How does a small protein grip a surface that water already serves well? Our target, a YozE family protein from Sphingomonas, offers a helical face and a short loop, rich in carboxylates and interrupted by positive charges and a phenylalanine. A binder has to repay every polar group for the water it displaces. All the structures and outcomes here come from computation, and none is measured.

Here is the target: MYPSAPAIAQPVTDSLPTFYAEEPAIHRQPFGGWLVKQVTHRSEWIANLAKAAKADPGFPKAGDPEEVRKYLSGRGADGDVFEAIDDAEREWERL

And here is the starting design, a 92-residue minibinder: QSLDDVERELMEKGEKYLKKIKKKRSRRRFRYILKKLKPLIEAAKQGYSLEQIEKVYEKHIKKLRYLFPHDPKAYEVAKELYEIFFNFLENN

This is the structural model for those sequences.
């Protein structure tokens, strides 16, 4: 269902530890709803995930990052998808 | 006895088991878990407190419950790696 990251595309590796984030930001834009809009994102991994999520009527557009991870795990996502979610969450938190 | 020794033990044990996983989904999810463990170890080397590291750990342990529903051995090995790490931090 959800695409795996391309084998030789620019994979997201060695991401910085997420717990280095300063404060939890208050977001008016749910993570899931923001993610489905990222279909032209610079990162091929995020853009492909966004396209798949946009096409999925059950995708939790009101969900926070953990809800999205849980949903994707149940839909057969592999570890590469979780790397993409980690990167997307980091960007979303800075908004 | 050192954090470098523990890191070596954890990564060797994790990588050894990773090569034994046959299901592609489980293997890629386990590899993701190993990747998330490494920043926790680095944070400990940089002097972050156990409490700070545990915050991230709680997020990781929640993932374990739903990442390996059909591979209880992979779940147990992943959980054991985190337990070895946190037992070391707790006792040092």
């Amino acid at each position: 269902m959800y695409p795996s990251a391309p084998a030789i595309a620019q994979p997201v590796t060695d991401s910085l530890p997420t717990f280095y984030a300063e404060e939890p930001a208050i977001h008016r834009q749910p993570f899931g709803g923001w993610l489905v809009k990222q279909v032209t994102h610079r990162s091929e991994w995020i853009a492909n995930l966004a396209k798949a999520a946009k096409a999925d009527p059950g995708f939790p557009k009101a969900g926070d990052p953990e809800e999205v991870r849980k949903y994707l795990s149940g839909r057969g996502a592999d570890g590469d998808v979780f790397e993409a979610i980690d990167d997307a969450e980091r960007e979303w938190e800075r908004l | 006895q050192s954090l470098d020794d523990v890191e070596r033990e954890l990564m060797e044990k994790g990588e050894k088991y990773l090569k034994k996983i046959k299901k592609k989904r489980s293997r890629r999810r386990f590899r993701y878990i190993l990747k998330k463990l490494k920043p926790l170890i680095e944070a400990a080397k940089q002097g972050y407190s156990l409490e700070q590291i545990e915050k991230v750990y709680e997020k990781h342990i929640k993932k374990l419950r739903y990442l390996f529903p059909h591979d209880p051995k992979a779940y147990e090995v992943a959980k054991e790696l985190y337990e070895i790490f946190f037992n070391f931090l707790e006792n040092n």

The binder presents its second and third helices to this site. Every swap is in the binder, and each variant is built on the best design so far.

We begin with K35→Y/P39→S on helix 2, where K35 forms a salt bridge with the target's E83 and P39 rests against its P17. With these in place, the binder is predicted to fall far short of the starting design. No reliable bound arrangement emerges. Losing the charge pair may matter, but we cannot separate the two swaps.

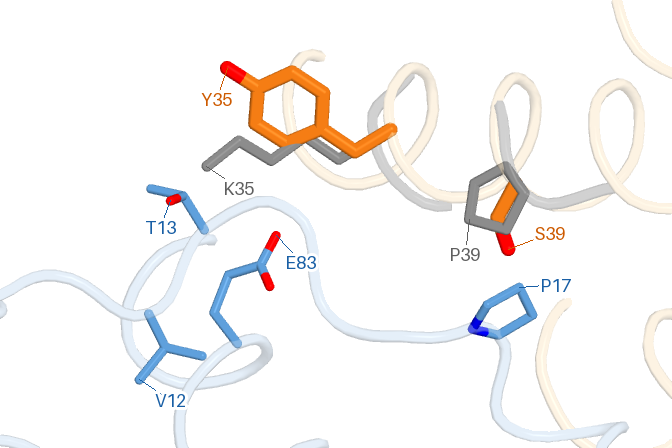
K35→Y/P39→S, overlaid on the earlier pose near the target's P17 and E83, with old side chains gray, new ones orange and target residues blue. Dashes in these pictures mark polar contacts in a single prediction; the text counts only contacts that most of the models share.

Next is Y32→E. This helix 2 tyrosine lies across the target's G79, F82, E83 and D86, and hydrogen-bonds to D86. Against the starting design, the variant loses heavily on predicted affinity. Again there is no dependable pose. Glutamate probably costs twice, removing a broad ring and putting negative charge among acids.

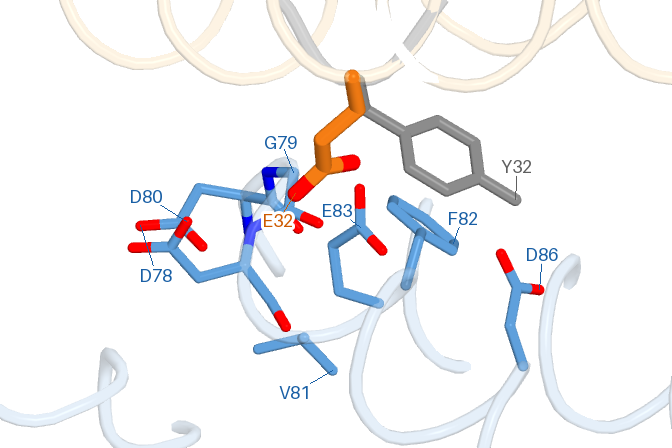
Y32→E, overlaid on the earlier pose near the target's F82, E83 and D86.

On helix 3, Y66→R replaces a tyrosine that lies along the target's E66, R69, K70 and S73, hydrogen-bonding to E66 and, through its backbone, to S73. The modelled hold becomes far looser, and the binder finds no convincing placement. A flexible cation is plausibly a poor substitute for a ring beside the target's R69 and K70.

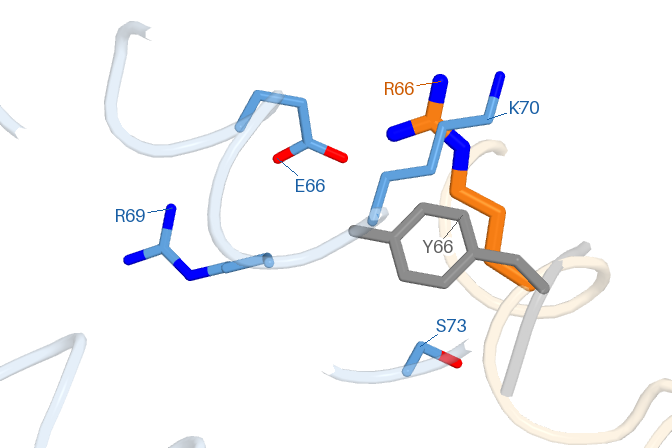
Y66→R, overlaid on the earlier pose near the target's E66, R69, K70 and S73.

Now take K35→R, at the lysine paired with the target's E83. Incorporating it is expected to boost affinity. The salt bridge persists, although the binder's R29 stops packing against the target's S73. Arginine's flat guanidinium may engage the carboxylate better. We carry this swap forward.

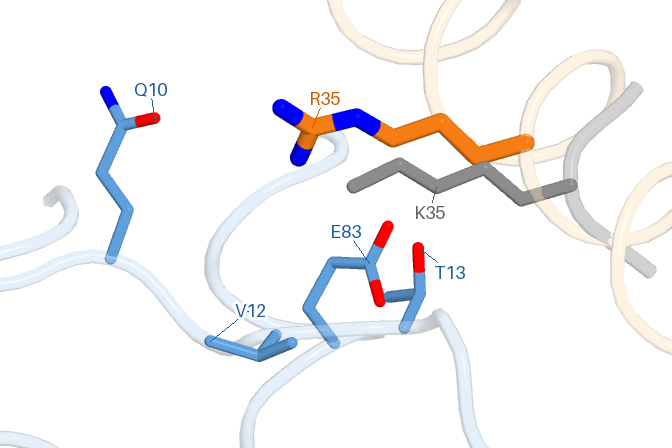
K35→R beside the target's Q10, V12, T13 and E83.

H60→Y/L67→M changes helix 3, where H60 has no lasting target contact and L67 touches the target's F82. In this variant, predicted recognition is poorer than in the best design so far. Y60 stays out of contact and M67 still meets F82. The binder's K36 now sits near the target's R90, a possible repulsion, but neither swap can be singled out.

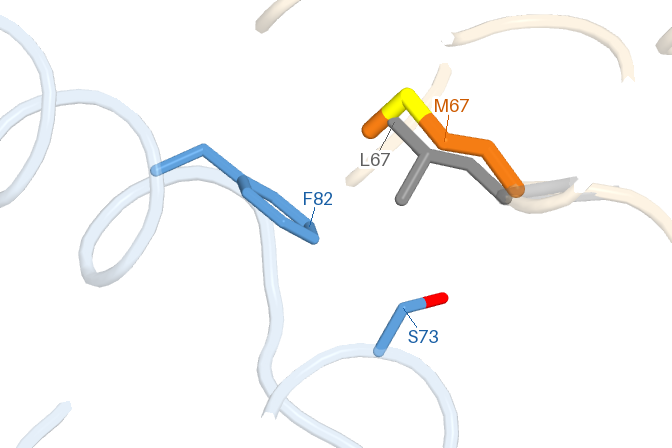
L67→M beside the target's S73 and F82.

R29→K alters a helix 2 arginine that hydrogen-bonds to the target's backbone at S73 and A77 and leans on D78. With lysine in place, the binder is predicted to underperform badly, and no trustworthy pose appears. The charge is unchanged, so the position probably needs arginine's reach and spread of hydrogen-bond donors.

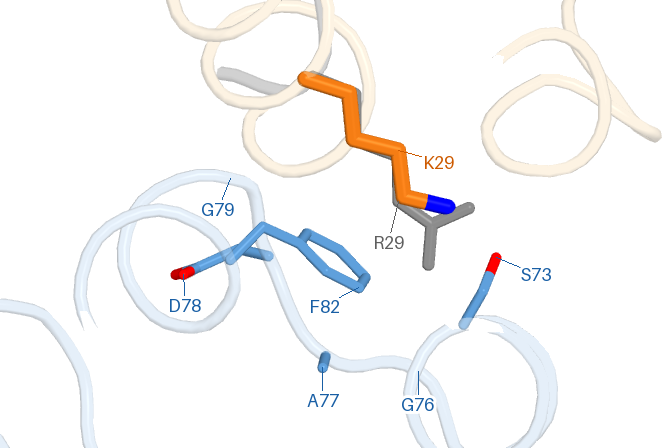
R29→K beside the target's S73, A77 and D78.

P39→Y replaces the proline resting on the target's P17. Against the best design so far, this variant loses on computed affinity. Tyrosine still reaches P17, and the binder's R35 packs against E83, but its R31 loses a salt bridge to D80 and its A43 leaves F19. The larger ring may unsettle its neighbors.

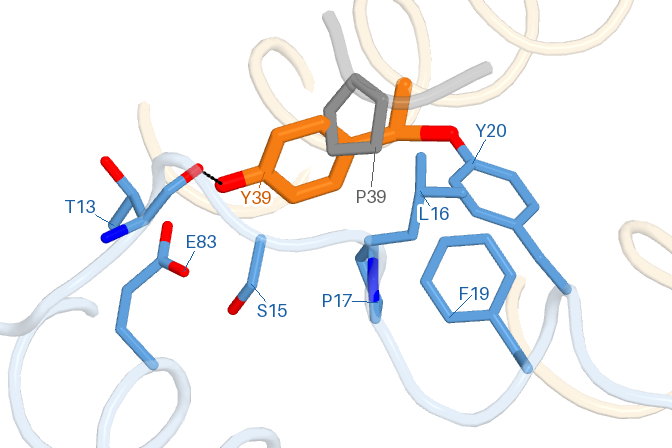
P39→Y beside the target's L16, P17 and F19.

Consider R28→K/L67→M. On helix 2, R28 bridges to the target's D78 and D80, while L67 touches its F82. The effect on the modelled hold? It tightens. K28 keeps those salt bridges and M67 keeps F82, so the contacts do not explain the gain or tell us which swap earns it. Both are carried forward.

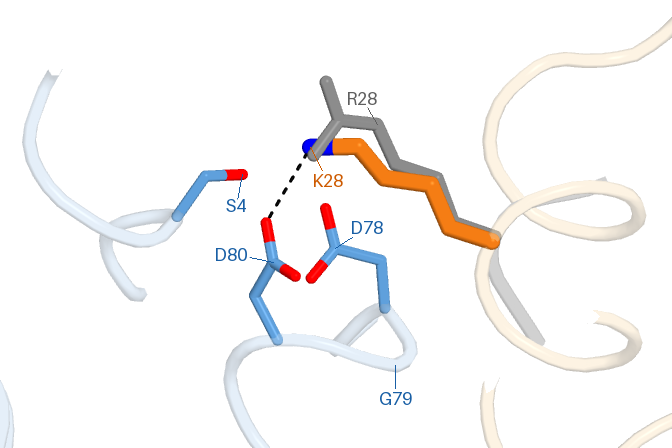
R28→K beside the target's D78, G79 and D80.

Farther along helix 2 comes L40→M/A43→D. L40 only grazes the target's P17, and A43 sits against its F19. Incorporating the pair is predicted to reduce affinity sharply. Neither new residue holds a contact, the binder shifts, and its P39, E42 and Q46 let go of the target's P17 and L16. The pair may disturb how this helix sits.

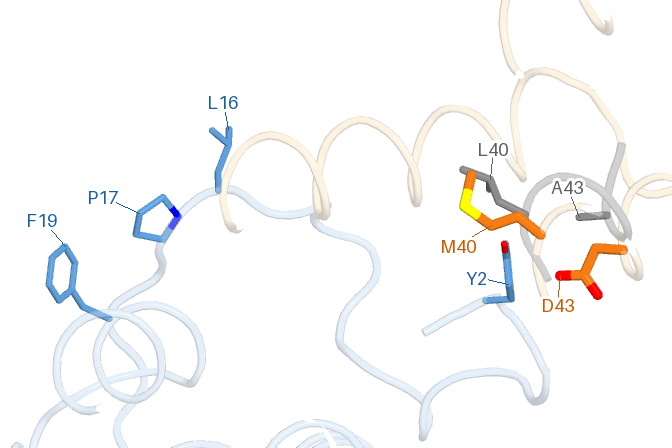
L40→M/A43→D near the target's L16, P17 and F19.

In P39→E/A43→D, the proline being replaced touches the target's D14 through P17, and the alanine touches F19. Predicted recognition is poorer than in the best design so far. Neither acid finds a steady partner, and the binder's E42, Y48 and Q52 lose their packing with L16 or F19. Nonpolar contact seems to be surrendered with nothing in return.

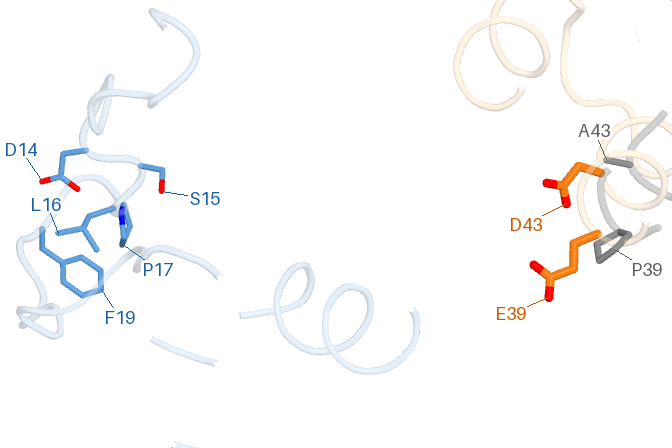
P39→E/A43→D near the target's D14, L16, P17 and F19.

What about A43→D alone, at that same alanine against the target's F19? With it in place, the binder roughly matches the best design so far in predicted affinity. D43 now touches L16, and the binder's Q52 gains Y20, while other contacts with L16 and P17 disappear. We leave the swap behind, but it suggests that the two preceding losses involve L40→M and P39→E, alone or combined with it.

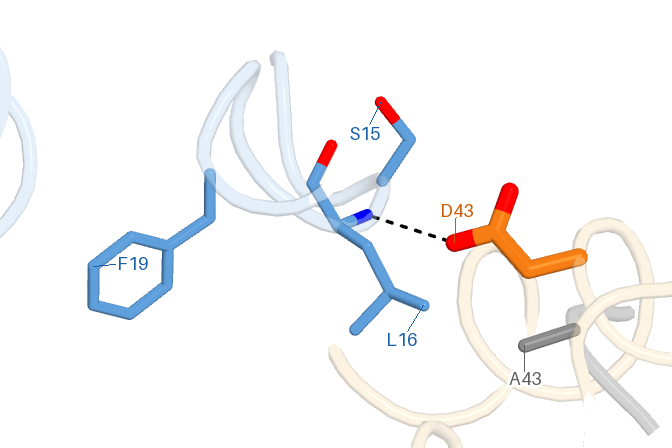
A43→D beside the target's S15, L16 and F19.

Now we try P39→E/A43→D/K63→R. P39 and A43 touch the target's stretch from D14 to F19, and K63, on helix 3, lies against the like-charged R69. Against the best design so far, this variant wins by a wide margin on predicted affinity. The acids again lack steady contacts. R63 stays beside R69 but adds a salt bridge to the target's E66, and as the binder shifts, its R35 adds one to D86 and its R25 packs against D78. Since the two acids without K63→R lose ground, the arginine earns the credit in this setting, probably through its new pairing and the reseating. All three swaps go forward.

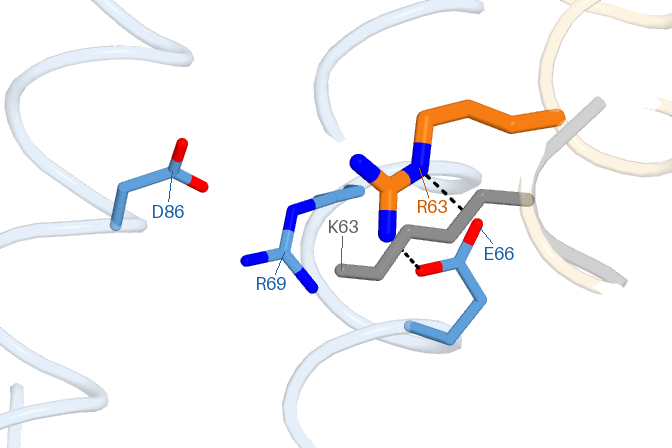
K63→R beside the target's E66, R69 and D86.

Next comes R25→K/Y66→L. On helix 2, R25 hydrogen-bonds to the target's G76 backbone and packs against G76 and D78; Y66 bonds to the target's E66 and covers R69, K70 and S73. The modelled hold becomes far looser. K25 keeps the packing without the hydrogen bond, while L66 retains only K70 and the backbone bond to S73. The pose moves, and the binder's R29 loses contacts with S73 and F82. Either swap could contribute.

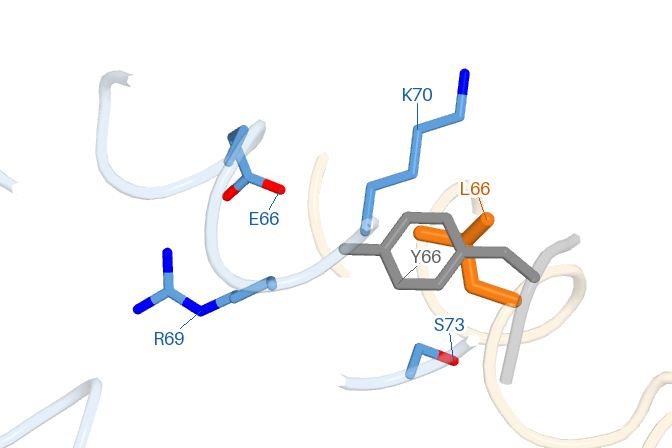
Y66→L beside the target's E66, R69, K70 and S73.

R25→K/R35→K exchanges the arginine at the target's G76 and the one bridging its E83 and D86. Incorporating both is expected to reduce affinity. K25 again misses the backbone bond, and K35 pairs only with E83. The swaps are not separated, but lysine's more compact charged group seems to do less at each position.

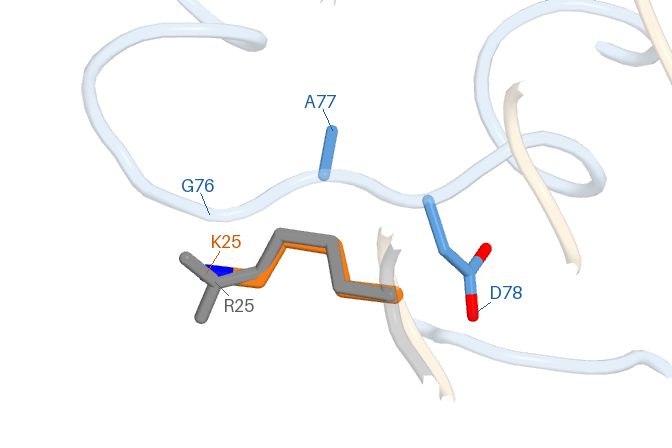
R25→K beside the target's G76, A77 and D78, with the old binder overlaid on the new pose.

K36→H replaces a helix 2 lysine that forms a salt bridge with the target's D86. Predicted recognition is far poorer than in the best design so far. Histidine offers D86 a hydrogen bond instead, the binder moves, and its R35 stops packing on E83. A shorter, mostly neutral side chain probably cannot replace the charge pair.

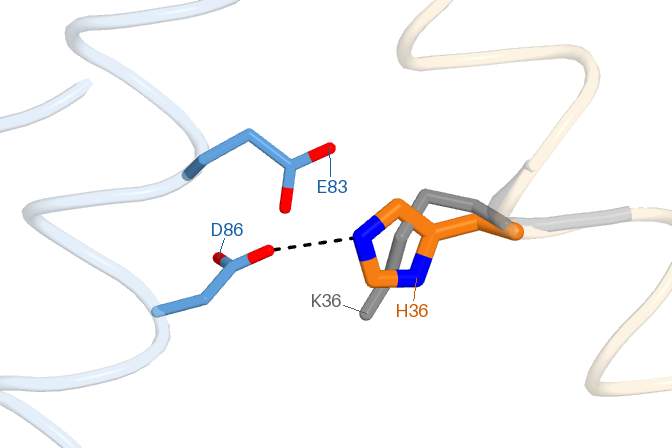
K36→H beside the target's E83 and D86, with the old binder overlaid on the new pose.

G47→M changes a binder loop residue with no persistent target contact. With it in place, predicted affinity about matches the best design so far. Methionine finds no partner either, which likely explains the tie, and we keep glycine.

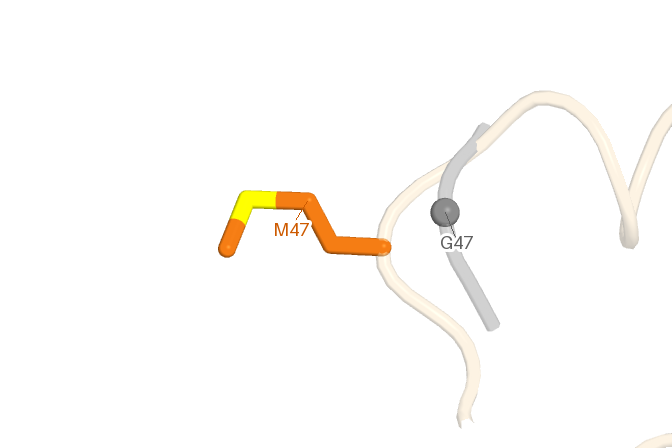
G47→M, with the old binder overlaid on the new pose and no target residue close enough to draw.

Y66→H returns us to the tyrosine that bonds to the target's E66 and lies over R69, K70 and S73. Against the best design so far, this variant loses heavily on computed affinity. Histidine keeps the packing and adds a hydrogen bond to S73, but misses E66. The binder's R63 gains a bridge to D86 as R35 loses its own. A ring alone seems insufficient without tyrosine's length and hydroxyl.

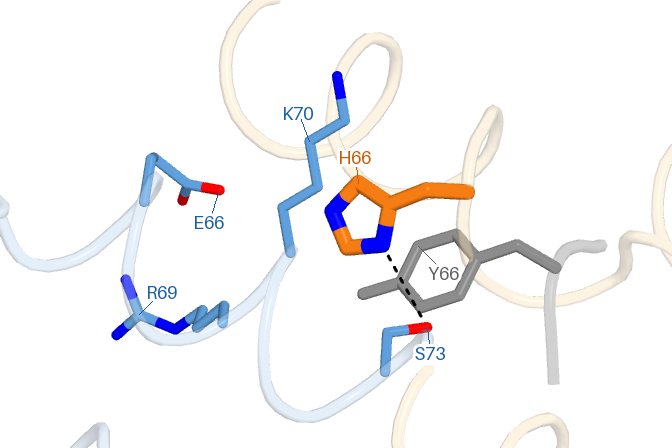
Y66→H beside the target's E66, R69, K70 and S73.

Q52→Y/M67→Y changes helix 3, where Q52 now has no steady contact and M67 touches the target's F82. The modelled hold loosens. Y52 finds no partner, while Y67 touches both F82 and S73. The binder shifts, losing R29's side-chain bond to S73 and R35's bridge to D86. Crowding at position 67 is plausible, though not isolated.

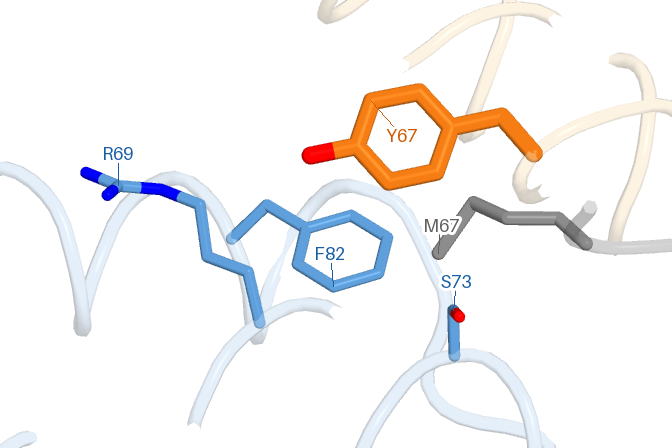
M67→Y beside the target's R69, S73 and F82.

The best design overall therefore carries R28→K/K35→R/P39→E/A43→D/K63→R/L67→M. It has a confidently modelled interface and is predicted to bind far better than the start.

Its sequence is: QSLDDVERELMEKGEKYLKKIKKKRSRKRFRYILRKLKELIEDAKQGYSLEQIEKVYEKHIKRLRYMFPHDPKAYEVAKELYEIFFNFLENN

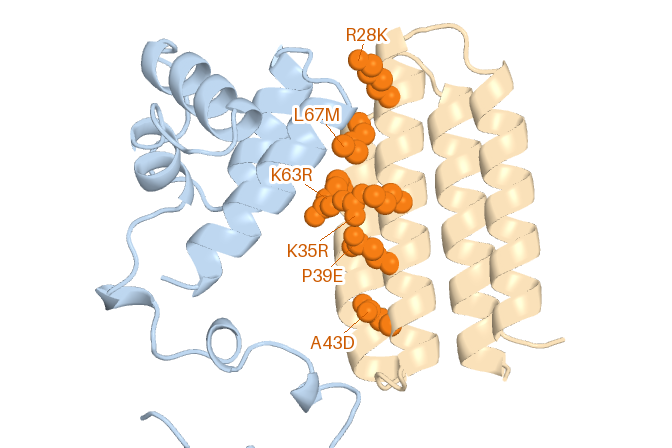
The final complex, with the target pale blue, the binder pale orange and the side chains that differ from the start as orange spheres.

So what does this target want? The predictions favor positive charge along binder helix 2, matched to each partner: arginine at 29, and probably 25, for the target's backbone from S73 to A77, arginine at 35 for E83 and D86, and lysine at 36 for D86. At 28, lysine serves D78 and D80 well.

They favor tyrosine at binder position 32, covering the target's F82 and bonding to D86, and at 66, reaching the target's E66. Arginine at 63 can pair with that same glutamate, and leucine or methionine at 67 suits F82. Packing against the target's L16 to F19 appears dispensable once R63 is present.

They disfavor an acid at binder position 32, arginine or shorter side chains at 66, histidine at 36, and bulky rings at 39 and possibly 67. Above all, they caution against treating lysine and arginine as interchangeable, because the shape that carries the charge appears to matter here as well as the charge itself.